The target is a DUF4304 domain-containing protein from Pseudomonadota.

Target sequence: MMVDSKLIKEALGAPLKDAGFKKKSDSWYWANDEVVLLVDLQKSQYGDQYYVNGGVALKSLGAAEFPKEHHCHIRFRLTAVVSEEESKQIESVFDLENKSLSDQRRKEKVSRLVRDVALPILQGCSSESGIAETVKSGRLAKAMVHKQVKDLAC

Starting minibinder sequence: NSGFYSKEDLRVFAIINEALWEKAEELYEKGEAYEIEDIGERLVAKYFKLKAEGKEFKIEEEDL

Predicted complex (target, then binder):
Amino acid sequence: MMVDSKLIKEALGAPLKDAGFKKKSDSWYWANDEVVLLVDLQKSQYGDQYYVNGGVALKSLGAAEFPKEHHCHIRFRLTAVVSEEESKQIESVFDLENKSLSDQRRKEKVSRLVRDVALPILQGCSSESGIAETVKSGRLAKAMVHKQVKDLAC
Amino acid sequence: NSGFYSKEDLRVFAIINEALWEKAEELYEKGEAYEIEDIGERLVAKYFKLKAEGKEFKIEEEDL
Repeated sequence: MMVDSKLIKEALGAPLKDAGFKKKSDSWYWANDEVVLLVDLQKSQYGDQYYVNGGVALKSLGAAEFPKEHHCHIRFRLTAVVSEEESKQIESVFDLENKSLSDQRRKEKVSRLVRDVALPILQGCSSESGIAETVKSGRLAKAMVHKQVKDLAC
Repeated sequence: NSGFYSKEDLRVFAIINEALWEKAEELYEKGEAYEIEDIGERLVAKYFKLKAEGKEFKIEEEDL
């Protein structure tokens, strides 16, 4: 049985759209006058497995309207911002070769991860002061955070 | 949670973070930008392995 990436895109897209994100290609964007928030779906080169990446690009640092994930000033894989136990659960949800997980259950788990993990972090980073607070909290300790962004937390 | 990391862990994560940013532009130019997260995961794993062995962590050229 072939499982299509369309399932994952729909499950990501619904809660992101509800939060005001707009889809462009395989990415979802939200912006205000300070930041662009990004969710990107990345396919593994080794199999039918996917990663969800979050990004924050600061307009004061020259963010484009639709930045690529690798041009964001904060970059995190969803697994890097949760516990090790939760990280393994996330990996299994996004492994489309996982036969023990029904399509409906996978959709529910993906949508819940967006609502409960990705969105709170991204929305907390919707201003420079929110970014500073999030960095100070240690939530992004294993994320890629640009030096100029770390300076905001000082 | 981040509250389980020591001050030394956080210092090492910051060193790794800086090295990854230096590498990221190179990988982007090669079309390999998504490899940066994989490099980061391997460096963190290397750190905890060496810490458990009582050895000093250092980022080597071949790690990047």

All structures and outcomes here are computed, with each verdict resting on how a structure prediction model scores the interface and not on an experiment.

Q: Binder E37, in helix 2, forms a salt bridge with target R75, rests against R77 and lies near the like-charged E69. What does E37K do?

A: Predicted binding is greatly reduced, and the starting design remains the incumbent. The model cannot place the mutant reliably. Lysine might suit target E69, but it probably meets repulsion from the two arginines.

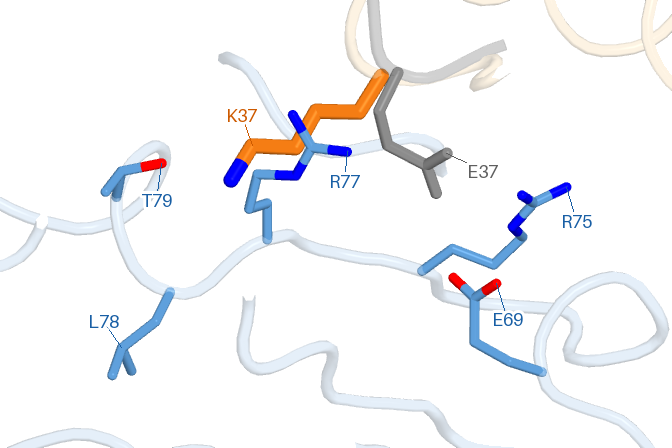
E37K overlaid on the incumbent's pose, with the old side chain gray, the new one orange and target E69, R75, R77, L78 and T79 blue. These views use one predicted model apiece and draw its polar contacts as dashes; the text goes by what most predictions agree on, which may be fewer bonds.

Q: In binder helix 1, N17 hydrogen-bonds to the backbone of target V145, and L20 leans on target M144. How do N17G and L20F fare together with E37A?

A: This mutant is far inferior by the score and has no dependable docked position. Two polar contacts are given up and bulk is added near target M144, but the blame cannot be assigned to any one mutation.

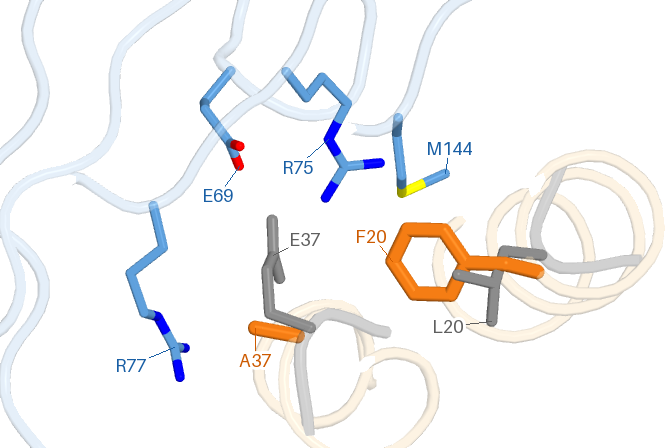
E37A and L20F superimposed on the incumbent's pose, near target E69, R75, R77 and M144.

Q: Binder W21, in helix 1, lies against target H73, M144, V145 and H146 and hydrogen-bonds to the V145 backbone. What follows from W21A?

A: Computed binding goes down sharply, and no convincing complex forms. Alanine has neither the broad indole ring nor its NH donor, so it probably leaves both a gap and an unpaired backbone group.

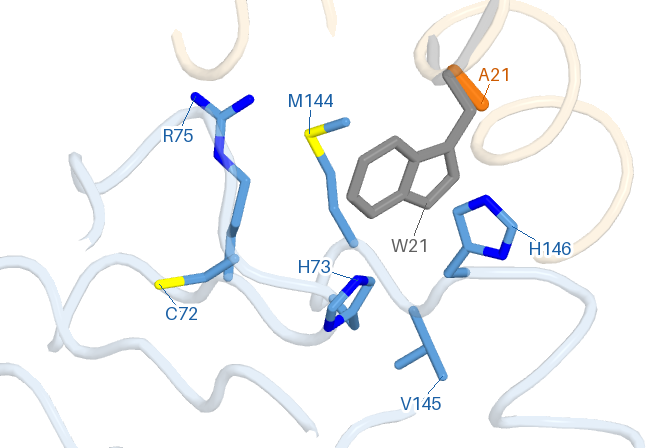
W21A placed on the incumbent's pose, among target H73, M144, V145 and H146.

Q: Binder A45, in helix 2, has no consistent contact with the target. What is the effect of A45D?

A: Predicted binding is essentially unchanged, and the incumbent stays. D45 finds no steady partner either, which may explain why the charge is tolerated. Binder S2 loses its hydrogen bond to the target G138 backbone and binder Y28 leaves target H71, at no evident cost.

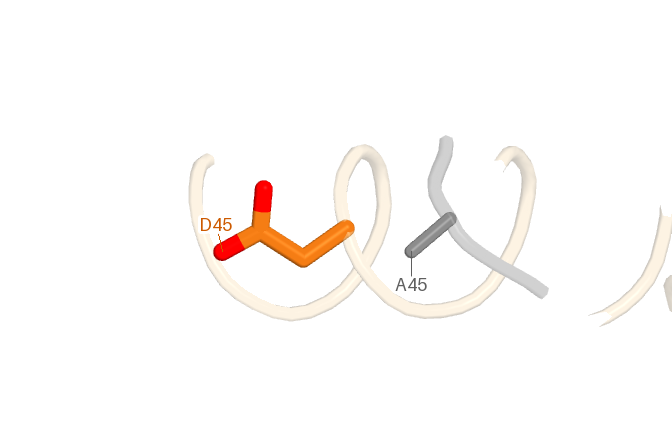
A45D, with no target residue near enough to be drawn.

Q: Binder F13 sits against target A141 and K142, while N17 and W21, further along helix 1, both bond to the target V145 backbone. What happens with F13L, N17F and W21L?

A: The mutant is expected to be a much weaker binder, and its placement is uncertain. The new side chains are all hydrophobic and cannot hydrogen-bond to V145. That is a plausible cause, though the mutations are not separated here.

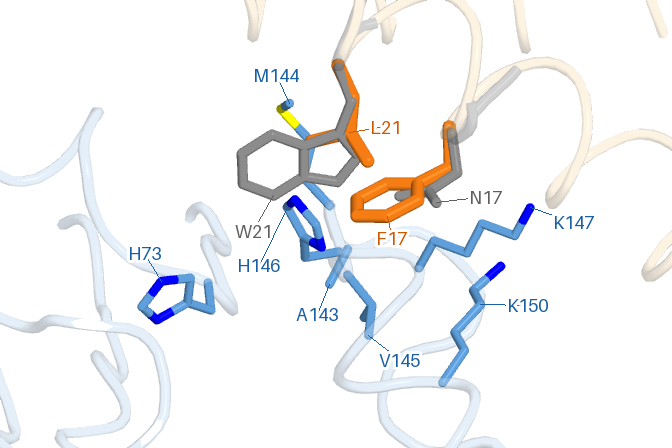
W21L and N17F overlaid on the incumbent's pose, near target H73, A143, M144, V145 and H146.

Q: The ring of binder Y28, in helix 1, rests on target H70 and H71. How does Y28E compare?

A: Predicted binding is greatly improved, and this mutant becomes the incumbent. E28 hydrogen-bonds to target H71. In the nearby binder loop, E35 gains a hydrogen bond to target Q42, while A33 comes away from target H70. The histidines appear to prefer a carboxylate partner to an aromatic ring, and the altered loop contacts may contribute.

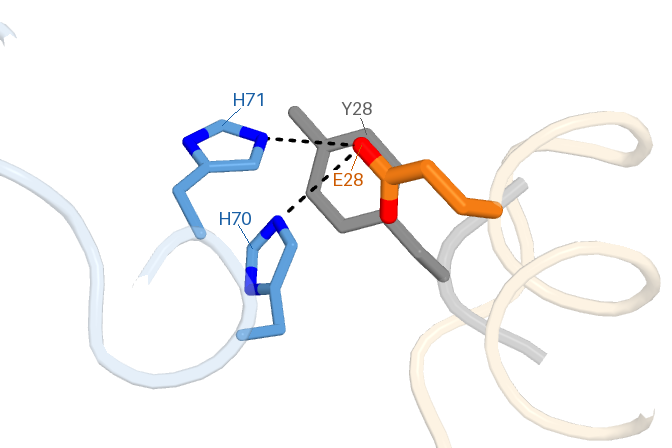
Y28E beside target H70 and H71.

Q: Binder W21 now also touches target R75, binder E35 bonds to target Q42, and binder I36 in helix 2 lies against target M144. What comes of W21L, E35L and I36V?

A: Predicted binding is much weaker, with no trustworthy arrangement of the two chains. Both side chains facing M144 shrink, and the groups that bond to V145 and Q42 disappear. Any of these losses could matter.

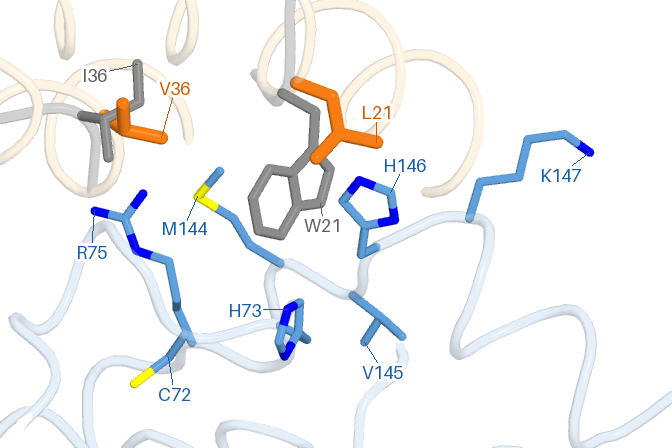
W21L and I36V set on the incumbent's pose, near target H73, R75, M144, V145 and H146.

Q: Binder D38, in helix 2, forms a salt bridge with target R77. What if D38T joins W21D and E35L, which replace partners of target V145 and Q42?

A: The combination is far inferior by the score, and the model settles on no clear complex. Aspartate would put a charge against the hydrophobic M144 and V145, which is probably costly. The share due to D38T is unknown.

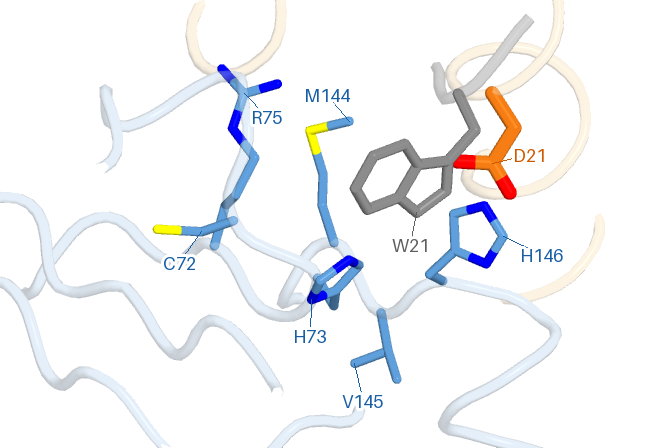
W21D superimposed on the incumbent's pose, facing target H73, R75, M144, V145 and H146.

Q: What does E35L do alone, replacing the binder loop residue that hydrogen-bonds to target Q42?

A: Computed binding goes down steeply, and the docking is unreliable. Leucine cannot accept a hydrogen bond and probably sits poorly against this polar surface. This mutation could therefore have been enough to undo the previous two mutants.

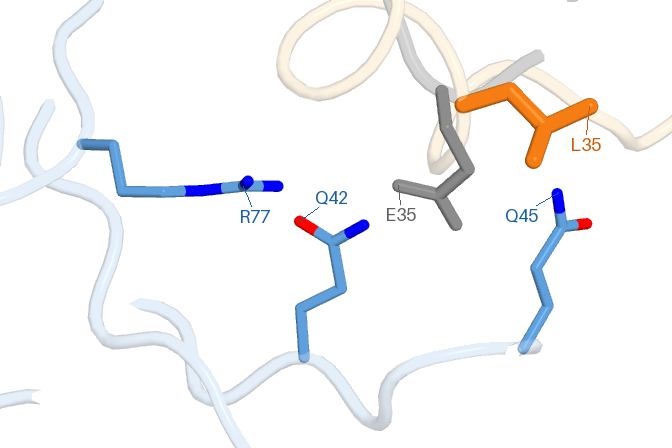
E35L near target Q42, Q45 and R77.

Q: Binder W21 still covers target H73, R75 and the stretch from M144 to H146. How does W21A fare with binder E28 in place?

A: Predicted binding is again greatly reduced, without a credible bound structure. The gain at position 28 apparently cannot make up for the tryptophan's packing and backbone hydrogen bond.

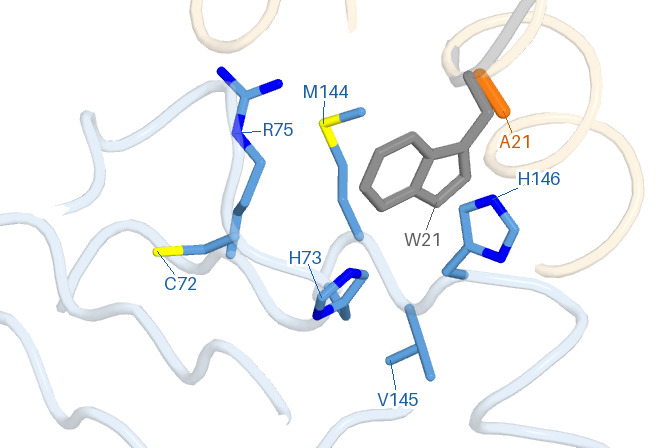
W21A overlaid on the incumbent's pose, with target C72, H73, R75, M144, V145 and H146.

Q: Binder Y5, in a loop, touches and hydrogen-bonds to target K142. Binder E35 bonds to target Q42, and binder F48 in helix 2 has no lasting target contact. What is the result of Y5F, E35D and F48K?

A: Predicted binding is stronger, and all three mutations pass into the new incumbent. F5 gives up the hydrogen bond but lies against target A141 as well as K142. D35 keeps the Q42 bond and adds a salt bridge to target R77, which loses its bridge to binder D38 and its packing with binder E41. K48 pairs with target E84, although it is also near the positive K142.

Set beside E35L, this suggests that position 35 suits a carboxylate of either length. Which mutation supplies the gain remains open.

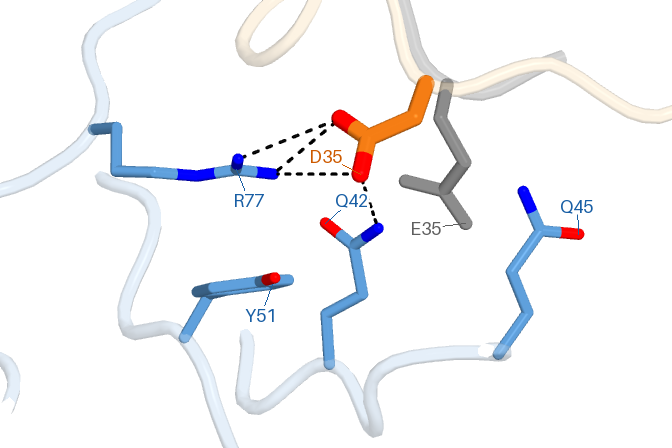
E35D among target Q42, Q45, Y51 and R77.

Q: Binder N17 hydrogen-bonds to the backbone of target V145. What happens with N17M?

A: The mutant is expected to be a far weaker binder, and the model cannot dock it with any certainty. Methionine is longer and has no amide, so the lost hydrogen bond, perhaps with some crowding, is the likely cause.

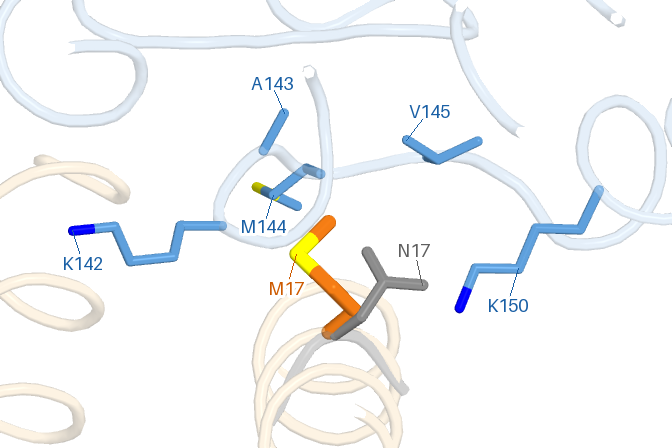
N17M placed on the incumbent's pose, near target K142, A143, M144, V145 and K150.

Q: Binder E37 still bridges to target R75 and touches R77, with the acidic E69 close by. What does E37Y bring?

A: Computed binding goes up, making this mutant the incumbent. Y37 spreads across target N53, E69, R75, F76 and R77 and hydrogen-bonds to E69, while binder E41 loses a hydrogen bond to target T79.

The salt bridge thus proves dispensable. Tyrosine probably repays its loss with broader packing and by turning a repulsion from E69 into a bond, without bringing lysine's positive charge to the arginines.

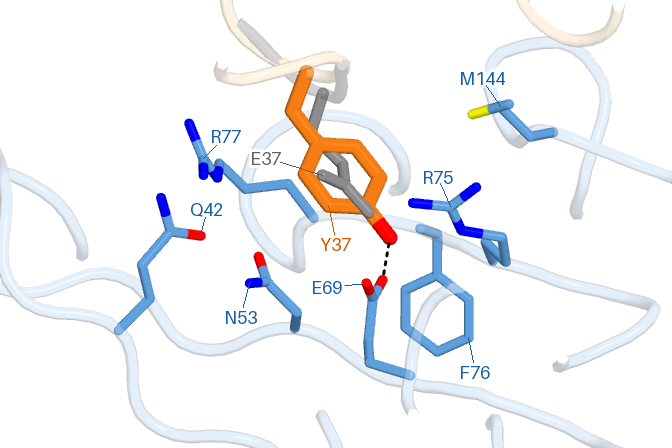
E37Y against target N53, E69, R75, F76 and R77.

Q: With binder Y37 lying over that patch and bonded to target E69, how does Y37P compare?

A: It is far inferior by the score. P37 touches only target R77, and binder W21 loses contact with target R75. Binder E28 switches from target H70 to H71, and binder E41 regains its bond to target T79. Proline probably covers too little of the surface, and it may also disturb the local backbone.

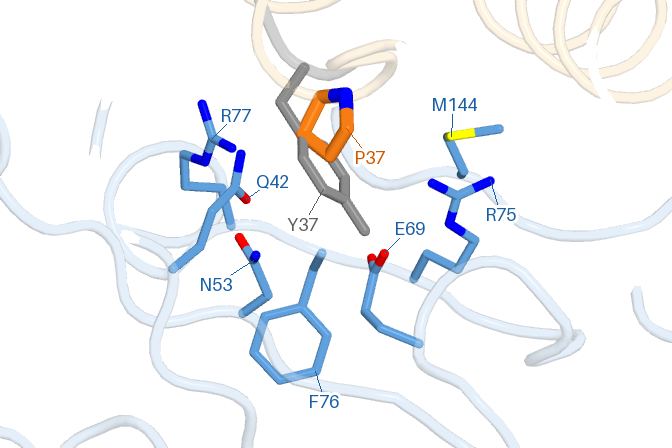
Y37P with target N53, E69, R75, F76 and R77.

Q: Binder N17 retains its bond to the target V145 backbone. What about N17L, which brings a side chain of similar size?

A: Predicted binding is reduced. L17 nestles against target K142, A143 and M144 but makes no hydrogen bond, while binder F13 loses target A141 and binder W21 loses target H73. Leucine seems easier to accommodate than methionine, yet its packing apparently does not replace the amide's bond.

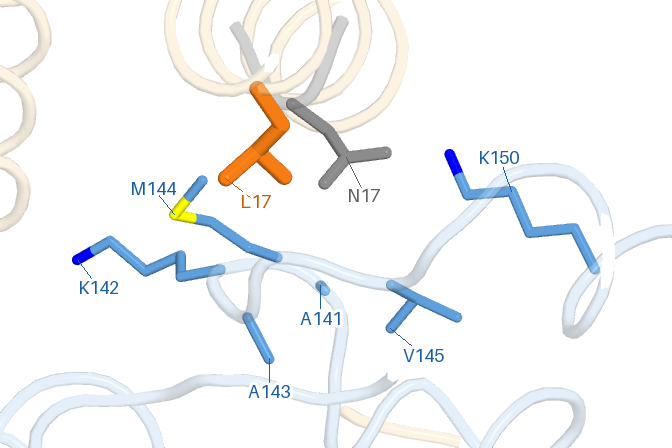
N17L beside target A141, K142, A143, M144 and V145.

Q: Binder I36 makes a hydrophobic contact with target M144. What is the effect of I36Q?

A: Predicted binding is much weaker. Q36 still touches M144 and adds a hydrogen bond to target R75, while binder E28 trades packing on target H70 for a bond to H71. These contacts do not readily explain so large a drop. One possibility is that burying an amide beside methionine costs more than the new bond returns.

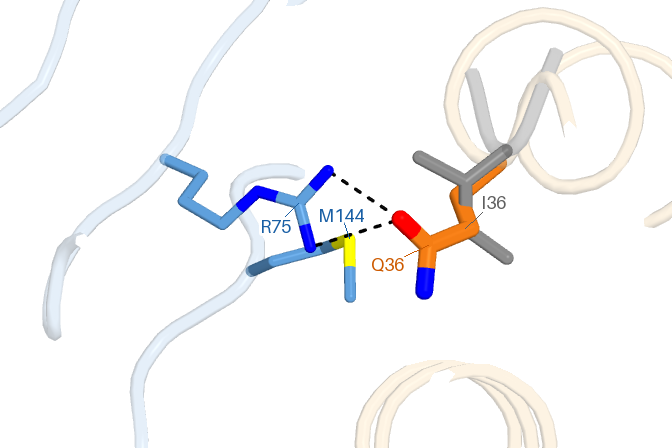
I36Q next to target R75 and M144.

The best design overall carries Y5F, Y28E, E35D, E37Y and F48K. It is far superior to the starting design by the score, and its interface is predicted with confidence.

Final sequence: NSGFFSKEDLRVFAIINEALWEKAEELEEKGEAYDIYDIGERLVAKYKKLKAEGKEFKIEEEDL

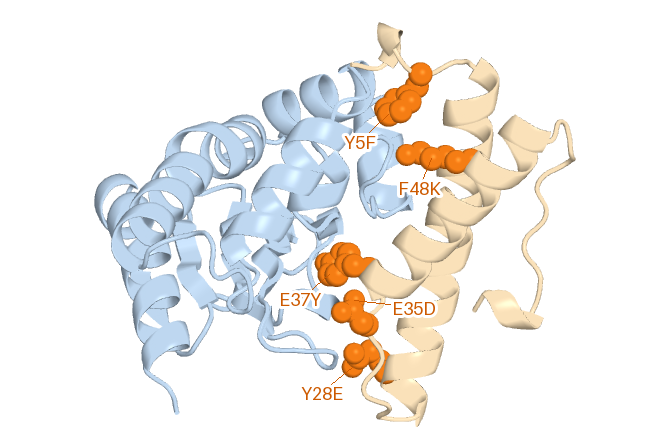
The whole final complex, with the target pale blue, the binder pale orange and the side chains that differ from the start as orange spheres.

The predictions favor a binder that covers target M144 with hydrophobic side chains and hydrogen-bonds to the neighboring V145 backbone. That means tryptophan at binder position 21, asparagine at 17 and a nonpolar residue such as isoleucine at 36. Binder L20 adds to this cover, and binder F5 and F13 lie against target A141 and K142, though none of these three is tested alone.

On the polar side of the site, the predictions favor glutamate at binder position 28 for target H70 and H71, a carboxylate at 35 for target Q42 and R77, and tyrosine at 37 to span the arginine-bearing strand and bond to target E69. Binder position 45 tolerates aspartate. The value of binder K48 is uncertain, since its bridge to target E84 is absent from the final model.

The changes to avoid, by these predictions, are shrinking binder W21, putting hydrophobic side chains at 17 or 35, placing glutamine at 36, and using lysine or proline at 37.